Our target was the C-terminal region of the TonB protein from Epilithonimonas.

Target sequence: MKKILLLFVLLFSVTAFSQEKNENEVFEAVDKAATFEGGISSFRNEFAKNVDTKKVQGKGTFRTVMTFVVEKDGTISELKANGENQSFNEQAVKAMKKIKTKWSPAKKDGTTVRSRFKFPAAINI

Starting nanobody, numbered sequentially along the chain: EVQLVESGGGLVQPGGSLRLSCTTSTSIFRSYLMGWYRQAPGKQRELVASIFRSGIMFYADSMKGRFTISRDNARNTVFLEMNNLTTEDTAVYYCNAVVFRRGGGHRDYWGQGTQVTVSS

In silico complex, binder last:
């Protein structure tokens, strides 16, 4: 009797902990991707307009991949830029932070979820 | 008013290369985001690459670094250099220009398309 009750308490504790983790989960695969007002072309334009290209150092073509989380409220978080040119990475992050338009968040199984977005860009200087 | 004239398509063997060109006659070329899209049979049109006058560029991940977009602003021309082509690159390639409107909207202009066929 006491051993069976202890097992049920452990099961309830595990399920509660697992459910709490799932609410903070960032999804890589979704049913409906996060979208930007005016589509990806509008987002690319907002980004490109905000890049201070004069502050990017070097000569040639440089690539960066920005990753971020589109939150359930349409804001972005966890913004990173990974690429070969650190000054371009810095200017890319600054350009992204200037975009104030909210996203429409992703959906999975009819539910609004946090999702990761990948945004590659390049520059020739 | 806005005219986009593509050239450079054709038949090429796997592993080959092609250079596509798109020229516009409009004096407002400097205001446009220019790019290339493609559409394979039975598939939706997809971005290949796009470029701003500033030199900011966007590539689809599927290009895997094999394609390079560039522009010659003096000649109002955008190029797509396509290397190491495979049969999966067979498509109609469309030149695109995007004009951004005040208030956040945009308008797309399209060329007639140029066929690229990769076949042995």
């Amino acid at each position: 009797m006491k051993k069976i009750l202890l097992l049920f308490v452990l099961l309830f504790s595990v399920t509660a902990f697992s459910q709490e983790k799932n609410e903070n989960e960032v999804f890589e695969a979704v049913d409906k991707a996060a979208t930007f007002e005016g589509g990806i072309s509008s987002f690319r334009n907002e980004f490109a307009k905000n890049v201070d290209t004069k502050k990017v150092q070097g000569k040639g073509t440089f690539r960066t991949v920005m990753t971020f989380v589109v939150e359930k409220d349409g804001t972005i978080s966890e913004l990173k830029a990974n690429g070969e040119n650190q000054s371009f990475n810095e200017q890319a992050v600054k350009a992204m932070k200037k975009i104030k338009t909210k996203w429409s968040p992703a959906k999975k199984d009819g539910t609004t979820v946090r999702s990761r977005f990948k945004f590659p860009a390049a520059i020739n200087i | 008013e806005v005219q986009l004239v593509e050239s450079g398509g054709g038949l090429v063997q796997p592993g080959g290369s092609l250079r596509l060109s798109c020229t516009t006659s409009t004096s407002i070329f400097r205001s446009y985001l220019m790019g290339w899209y493609r559409q394979a049979p039975g598939k939706q049109r997809e971005l290949v690459a796009s470029i701003f006058r500033s030199g900011i560029m966007f590539y689809a991940d599927s290009m895997k670094g094999r394609f390079t977009i560039s522009r010659d602003n003096a000649r109002n021309t955008v190029f797509l250099e396509m290397n190491n082509l495979t049969t999966e690159d067979t498509a109609v390639y469309y030149c695109n220009a995007v004009v951004f409107r005040r208030g956040g909207g945009h308008r797309d202009y399209w060329g007639q398309g140029t066929q690229v066929t990769v076949s042995s």

Every structure and outcome here was computed, and none was confirmed by experiment.

## Mutant 1: position 54

With S54M in CDR2, the nanobody was predicted to bind just as strongly as its parent, the starting design. Ser54 had only grazed the target's Thr53, while the longer methionine reached the target's Ala48. That small hydrophobic contact apparently added little, and the parent stayed.

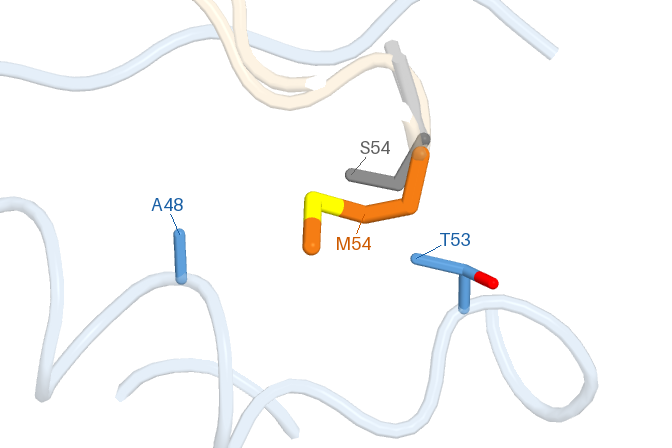
S54M beside target Ala48 and Thr53, with the old side chain in gray, the new one in orange and target residues in blue. Only one of the repeated predictions is pictured each time, with dashes for its possible hydrogen bonds; some don't hold up in repeat predictions, and the text doesn't count them.

## Mutant 2: position 58

The binder bearing F58N, also in CDR2, fell far short of the parent in predicted binding. Look at where Phe58 had been: against Arg44 and Phe47 of a target helix, and Phe119 and Ala121 of a target strand. With asparagine, no reliable complex emerged. A small polar amide probably could not replace a ring bridging that largely hydrophobic patch.

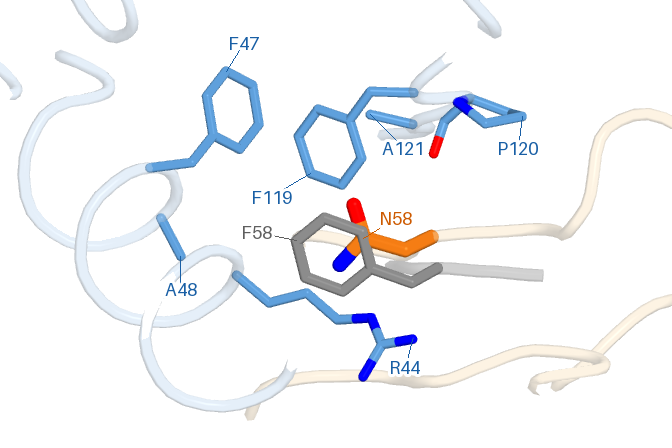
F58N with target Arg44, Phe47, Phe119 and Ala121.

## Mutant 3: positions 52, 57 and 59

With F52I, M57E and Y59I, all in CDR2, predicted binding weakened sharply. Ile52 kept the target's Asn45 and Ala48 but lost Arg44. Glu57 retained the backbone hydrogen bond to target Ala122, yet gave up methionine's contacts with Ile123 and Asn124. Where Tyr59 had rested on target Arg63, isoleucine merely brushed Pro120. The binder's Leu33 and Val98 picked up target Ser41, but its Ile56 let go of Thr53. Thinner packing across the loop was a plausible cause, though no single substitution could be blamed.

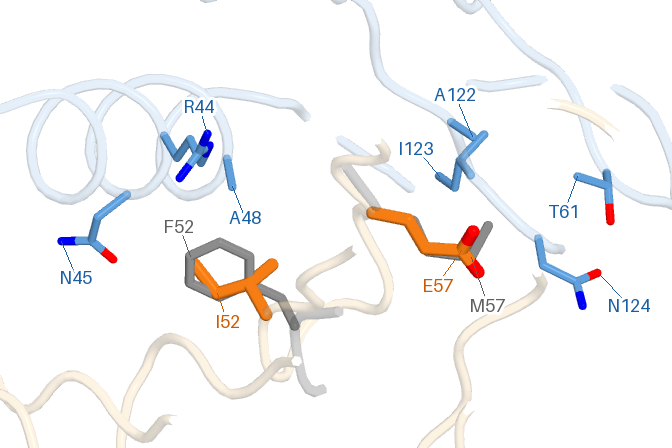
M57E and F52I with target Arg44, Asn45, Ala48 and Ala122 through Asn124.

## Mutant 4: positions 58 and 104

The mutant combining F58L with G104S in CDR3 lost a great deal of predicted affinity. Yet Leu58 touched the same target residues as phenylalanine, and position 104 made no lasting contact before or after. The binder's Tyr59 even gained a backbone hydrogen bond to target Pro120. So the contacts did not explain the loss. Perhaps leucine filled the patch less fully than a flat ring, although the serine may also have mattered.

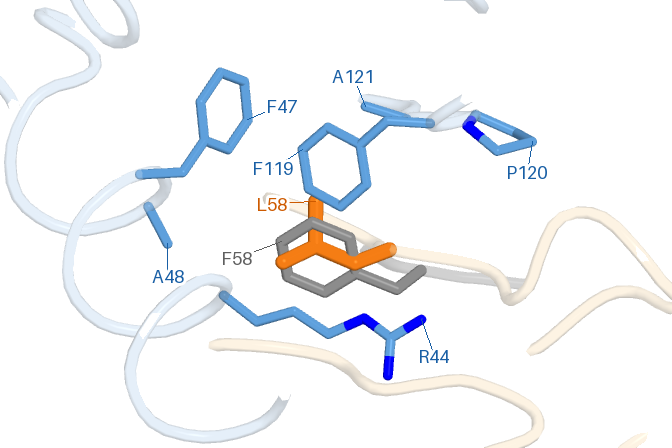
F58L with target Arg44, Phe47, Phe119 and Ala121.

## Mutant 5: positions 57, 100 and 104

For the mutant carrying M57L, F100S and G104L, predicted affinity improved, and it became the new parent. In CDR2, Leu57 kept its packing and backbone hydrogen bond with target Ala122, but lost Ile123 and Asn124. In CDR3, Ser100 gave up phenylalanine's contacts with target Ser41 and Asn45, and Leu104 was no more engaged than glycine had been. Nothing here accounted for the gain, but it did show that a design could do without the ring at 100.

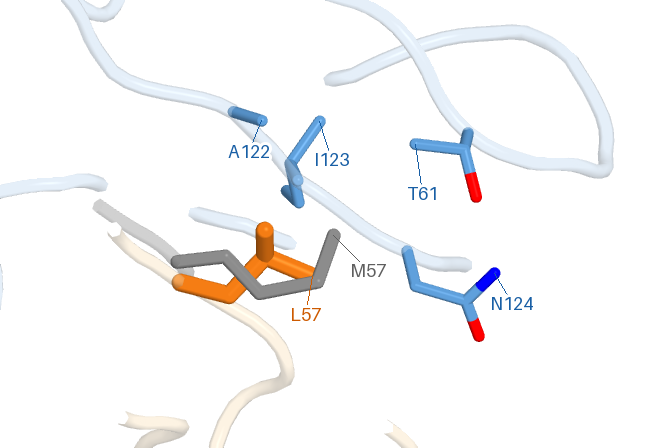
M57L with target Thr61, Ala122, Ile123 and Asn124.

## Mutant 6: position 58

The thing to know about F58D was that it greatly weakened the predicted interaction. As with asparagine, the binder had no dependable placement on the target. You might have expected aspartate to pair with the target's Arg44. But phenylalanine had also covered target Phe47, Phe119 and Ala121, and putting a charge against those nonpolar groups was probably costly.

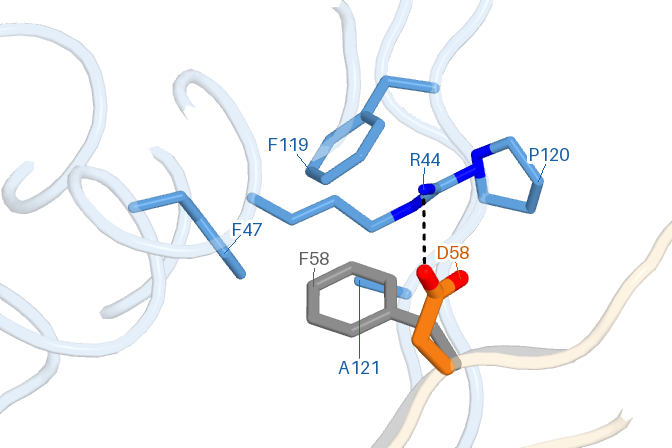
F58D with target Arg44, Phe47, Phe119 and Ala121.

## Mutant 7: positions 32, 57 and 58

Given Y32F, L57Y and F58Y, the nanobody was expected to bind much less strongly. In CDR1, removing the hydroxyl of Tyr32 turned a hydrogen bond with target Asn45 into simple packing. Tyr57 held on to target Ala122 and added Thr61 and Ile123. Tyr58 kept the old ring's neighbors and hydrogen-bonded to the backbone of target Arg44, while the binder's Ile56 lost Phe47. The additions evidently did not compensate for something, possibly the missing bond at 32 or a hydroxyl crowding the patch at 58.

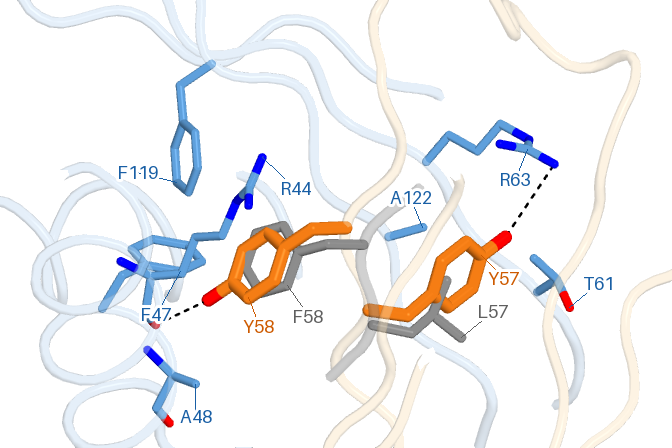
F58Y and L57Y with target Arg44, Phe47, Thr61, Phe119 and Ala122.

## Mutant 8: positions 32 and 56

The binder bearing Y32N and I56Y did far worse than the parent in the prediction. Tyr32 had hydrogen-bonded to target Asn45, and Ile56, in CDR2, had nestled among target Phe47, Ala48, Val51, Thr53, Phe88 and Ile123. The mutant's position on the target was too uncertain for us to read new contacts. Tyrosine may have been too bulky for that hydrophobic hollow, or asparagine too short to replace Tyr32.

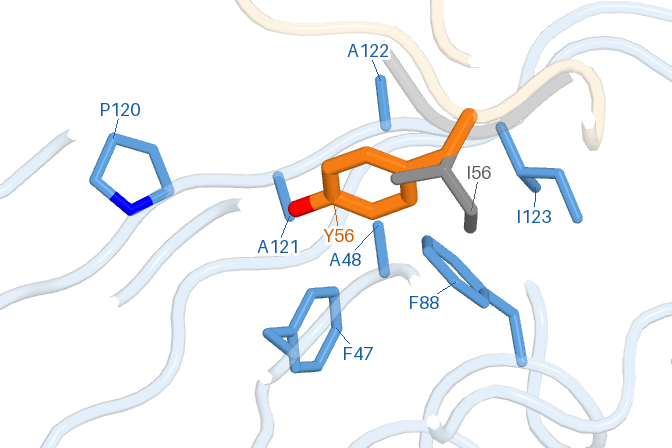
I56Y laid onto the parent's pose, with target Phe47, Ala48, Phe88 and Ile123.

## Mutant 9: position 52

With F52Y, predicted binding improved, and this mutant became the parent. Phe52 had lain against Asn45 and Ala48 on the target helix, whereas tyrosine lay against Ala48 and Lys49. Meanwhile, the binder's Leu33 met target Arg44 and Asn45, and its framework Tyr37 hydrogen-bonded to Arg44. This substitution came alone, so we could credit it. The hydroxyl itself had no evident bonding partner, which suggested that the benefit came from a better seating of the binder along the helix.

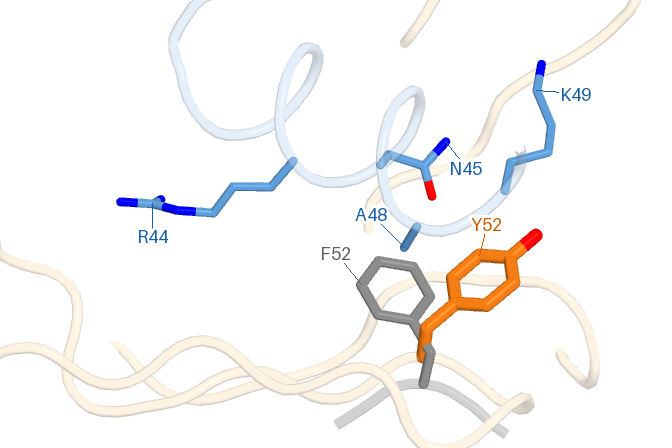
F52Y with target Arg44, Asn45, Ala48 and Lys49.

## Mutant 10: positions 58, 100 and 108

The mutant with F58Y, S100A and D108A suffered a large drop in predicted affinity. Tyr58 again bonded to the backbone of target Arg44, but lost Phe47 and Ala48. In CDR3, Ala100 dropped serine's faint contacts with the helix, and Ala108 could not make aspartate's hydrogen bond to target Ser41. The binder's Tyr52 gained hydrogen bonds to target Asn45, but Leu33 and Tyr37 lost their hold on the helix. Tyrosine at 58 had now appeared in two poor mutants, which made it suspect, although it was never tested alone.

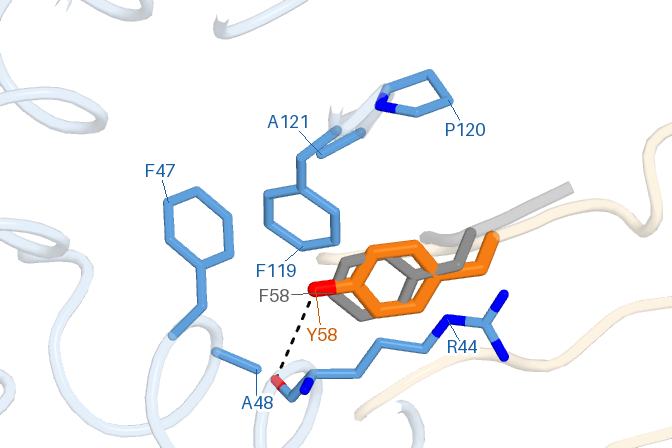
F58Y with target Arg44, Phe47, Ala48, Phe119 and Ala121.

## Mutant 11: positions 55 and 108

For the G55D and D108I mutant, computed affinity rose, and both substitutions were carried forward. Asp55, in CDR2, kept glycine's backbone hydrogen bond to target Asn124. Ile108 traded the hydrogen bond to target Ser41 for glancing contacts with Gly38, Ser41 and Ser42. Elsewhere in the binder, Ser100 gained a hydrogen bond to target Lys49, while Ile56 lost Phe47 and Phe88. CDR3 may have settled more favorably against the helix, but we could not divide the credit between the substitutions.

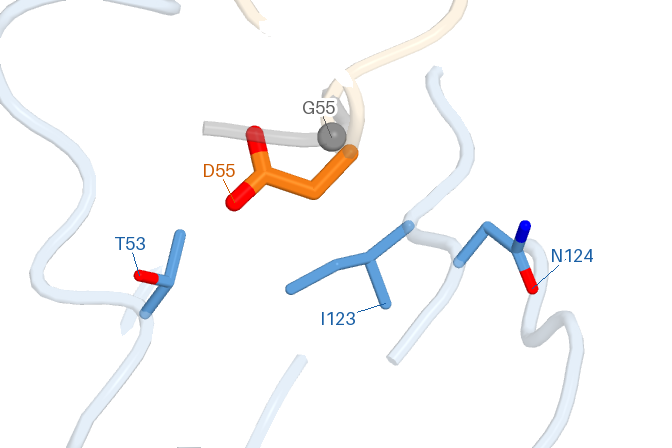
G55D with target Thr53, Ile123 and Asn124.

## Mutant 12: position 33

L33Q, in CDR1, turned out to weaken the predicted interaction. Like leucine, glutamine lay against target Arg44 and Asn45, and it added hydrogen bonds to the side chain and backbone of Asn45. The binder's His106 bonded to Asn45 as well. So why the decline? The contacts alone did not say. A buried amide must give up its bonds to water, and the new ones may not have repaid that cost.

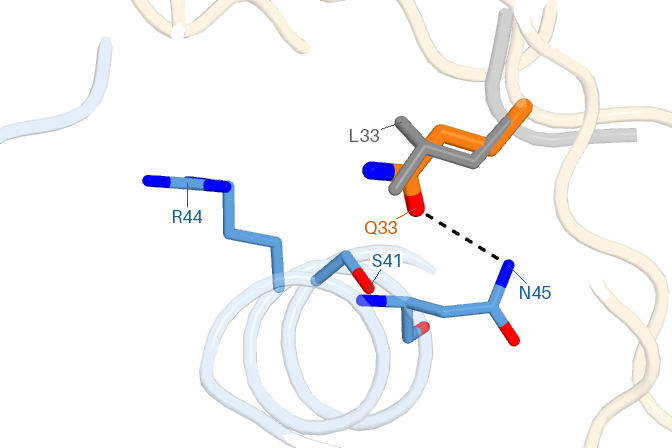
L33Q with target Ser41, Arg44 and Asn45.

## Mutant 13: positions 54, 55 and 106

Once given S54N, D55G and H106L, the nanobody was predicted to bind far less strongly. Ser54 had only skimmed target Asn124, whereas asparagine bonded to the backbone of Ala48 and touched Thr53. Gly55 kept the backbone bond to target Asn124. In CDR3, His106 had lain against target Ser42, Asn45 and Glu46, hydrogen-bonding to the glutamate, and leucine kept none of this. The binder moved on the target, with Tyr52 picking up Asn45 but Leu33 and Tyr37 losing their helix contacts. Removing the histidine was a plausible contributor.

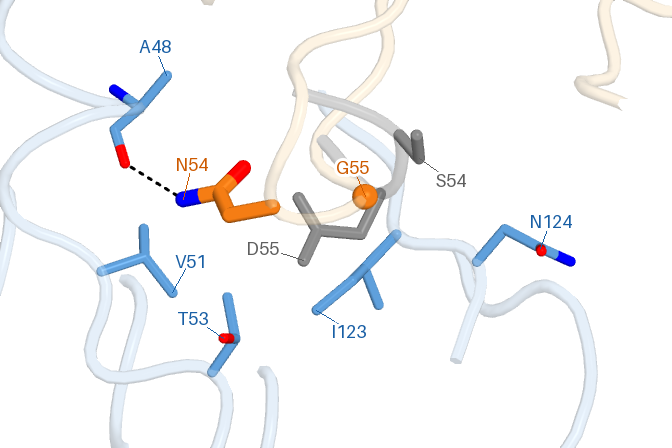
D55G and S54N with target Ala48, Thr53 and Asn124.

## Mutant 14: positions 33, 57 and 108

The binder bearing L33P, L57V and I108L badly underperformed the parent in predicted binding. Pro33 lost target Arg44 and scarcely reached Asn45. Val57 preserved leucine's interactions with target Ala122, while Leu108 lost even isoleucine's light touch on the target. The binder sat differently, its framework Tyr37 and Leu47 releasing target Arg44 and its Tyr52 leaving Lys49, despite some new CDR2 contacts. Proline, compact and restrictive to the backbone, may have unsettled this region, but it was not tested separately.

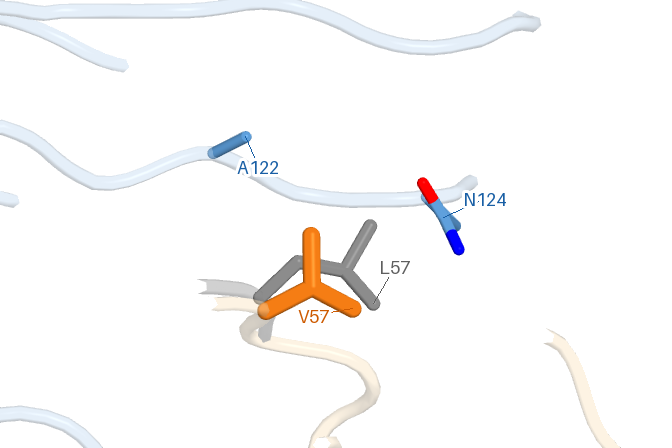
L57V with target Ala122 and Asn124.

## Mutant 15: position 54

With S54N alone, predicted binding held steady, and the parent was retained. Asparagine, like serine, only brushed target Asn124. Together with the methionine we saw earlier, this suggested a tolerant position at the rim. It also pointed to D55G and H106L as the likelier sources of the loss in mutant 13.

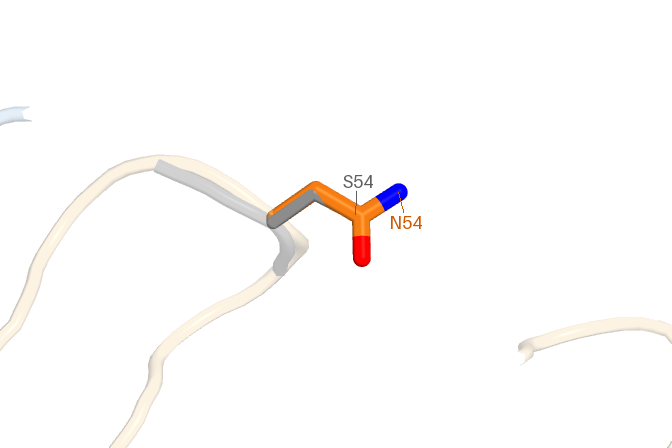
S54N, with no target residue close enough to be drawn.

## Mutant 16: positions 31, 55 and 106

The mutant with S31L, D55G and H106L lost predicted affinity. Position 31, in CDR1, had no stable target contact as serine or leucine. Gly55 again kept the backbone bond to target Asn124, and Leu106 again lost the histidine's contacts around Glu46. Once more the binder shifted, and Leu33 and Tyr37 came away from the helix. The repeat implicated the shared pair of substitutions. The contacts pointed toward H106L, although it was never separated from D55G.

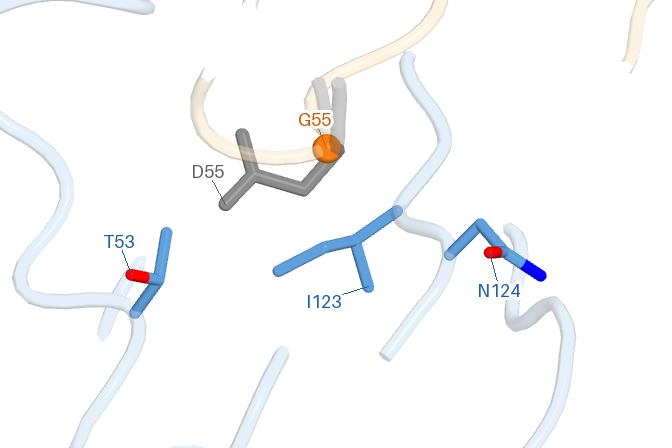
D55G with target Thr53, Ile123 and Asn124.

## The final design

The best design overall was mutant 11, carrying F52Y, G55D, M57L, F100S, G104L and D108I. It was predicted to bind far better than the starting nanobody, with a confidently modelled interface.

Final sequence: EVQLVESGGGLVQPGGSLRLSCTTSTSIFRSYLMGWYRQAPGKQRELVASIYRSDILFYADSMKGRFTISRDNARNTVFLEMNNLTTEDTAVYYCNAVVSRRGLGHRIYWGQGTQVTVSS

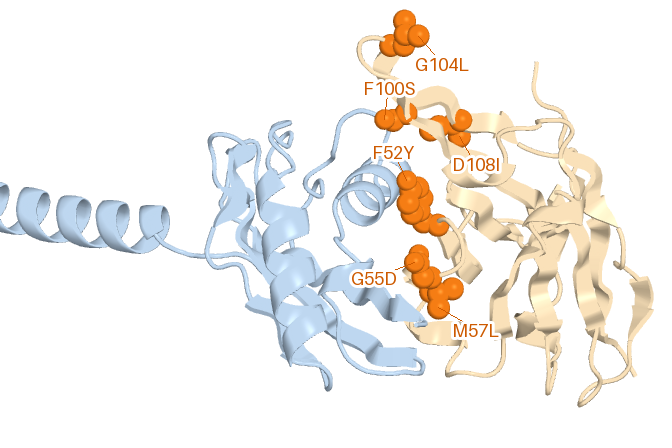
The final complex, with the target in pale blue, the binder in pale orange and the side chains that differ from the start as orange spheres.

So what did this target want? Above all, the predictions favored phenylalanine at binder position 58, bridging the target's helix and strand at Arg44, Phe47, Ala48, Phe119 and Ala121. Beside it, they favored a compact hydrophobic Ile56 against target Ala48, Val51, Thr53 and Ile123. Binder positions 55 and 57 held target Asn124 and Ala122 through backbone bonds that survived several side-chain changes, and framework Asp61 formed a salt bridge with target Lys118.

Along the target helix, the predictions favored the binder's Tyr52 against Ala48 and Lys49, and a nonpolar Leu33 over Arg44 and Asn45, with Tyr37 and Leu47 also holding Arg44. Polar CDR3 side chains completed the interface, His106 bonding to target Glu46 and Ser100 to Lys49.

The clearest things to avoid were small polar or charged residues at 58 and glutamine at 33. Leucine or tyrosine at 58, tyrosine at 56, proline at 33 and leucine at 106 were also suspect, though seen only in combinations. Throughout, extra hydrogen bonds did not guarantee better predicted binding, and keeping the hydrophobic side chains well seated appeared to matter more.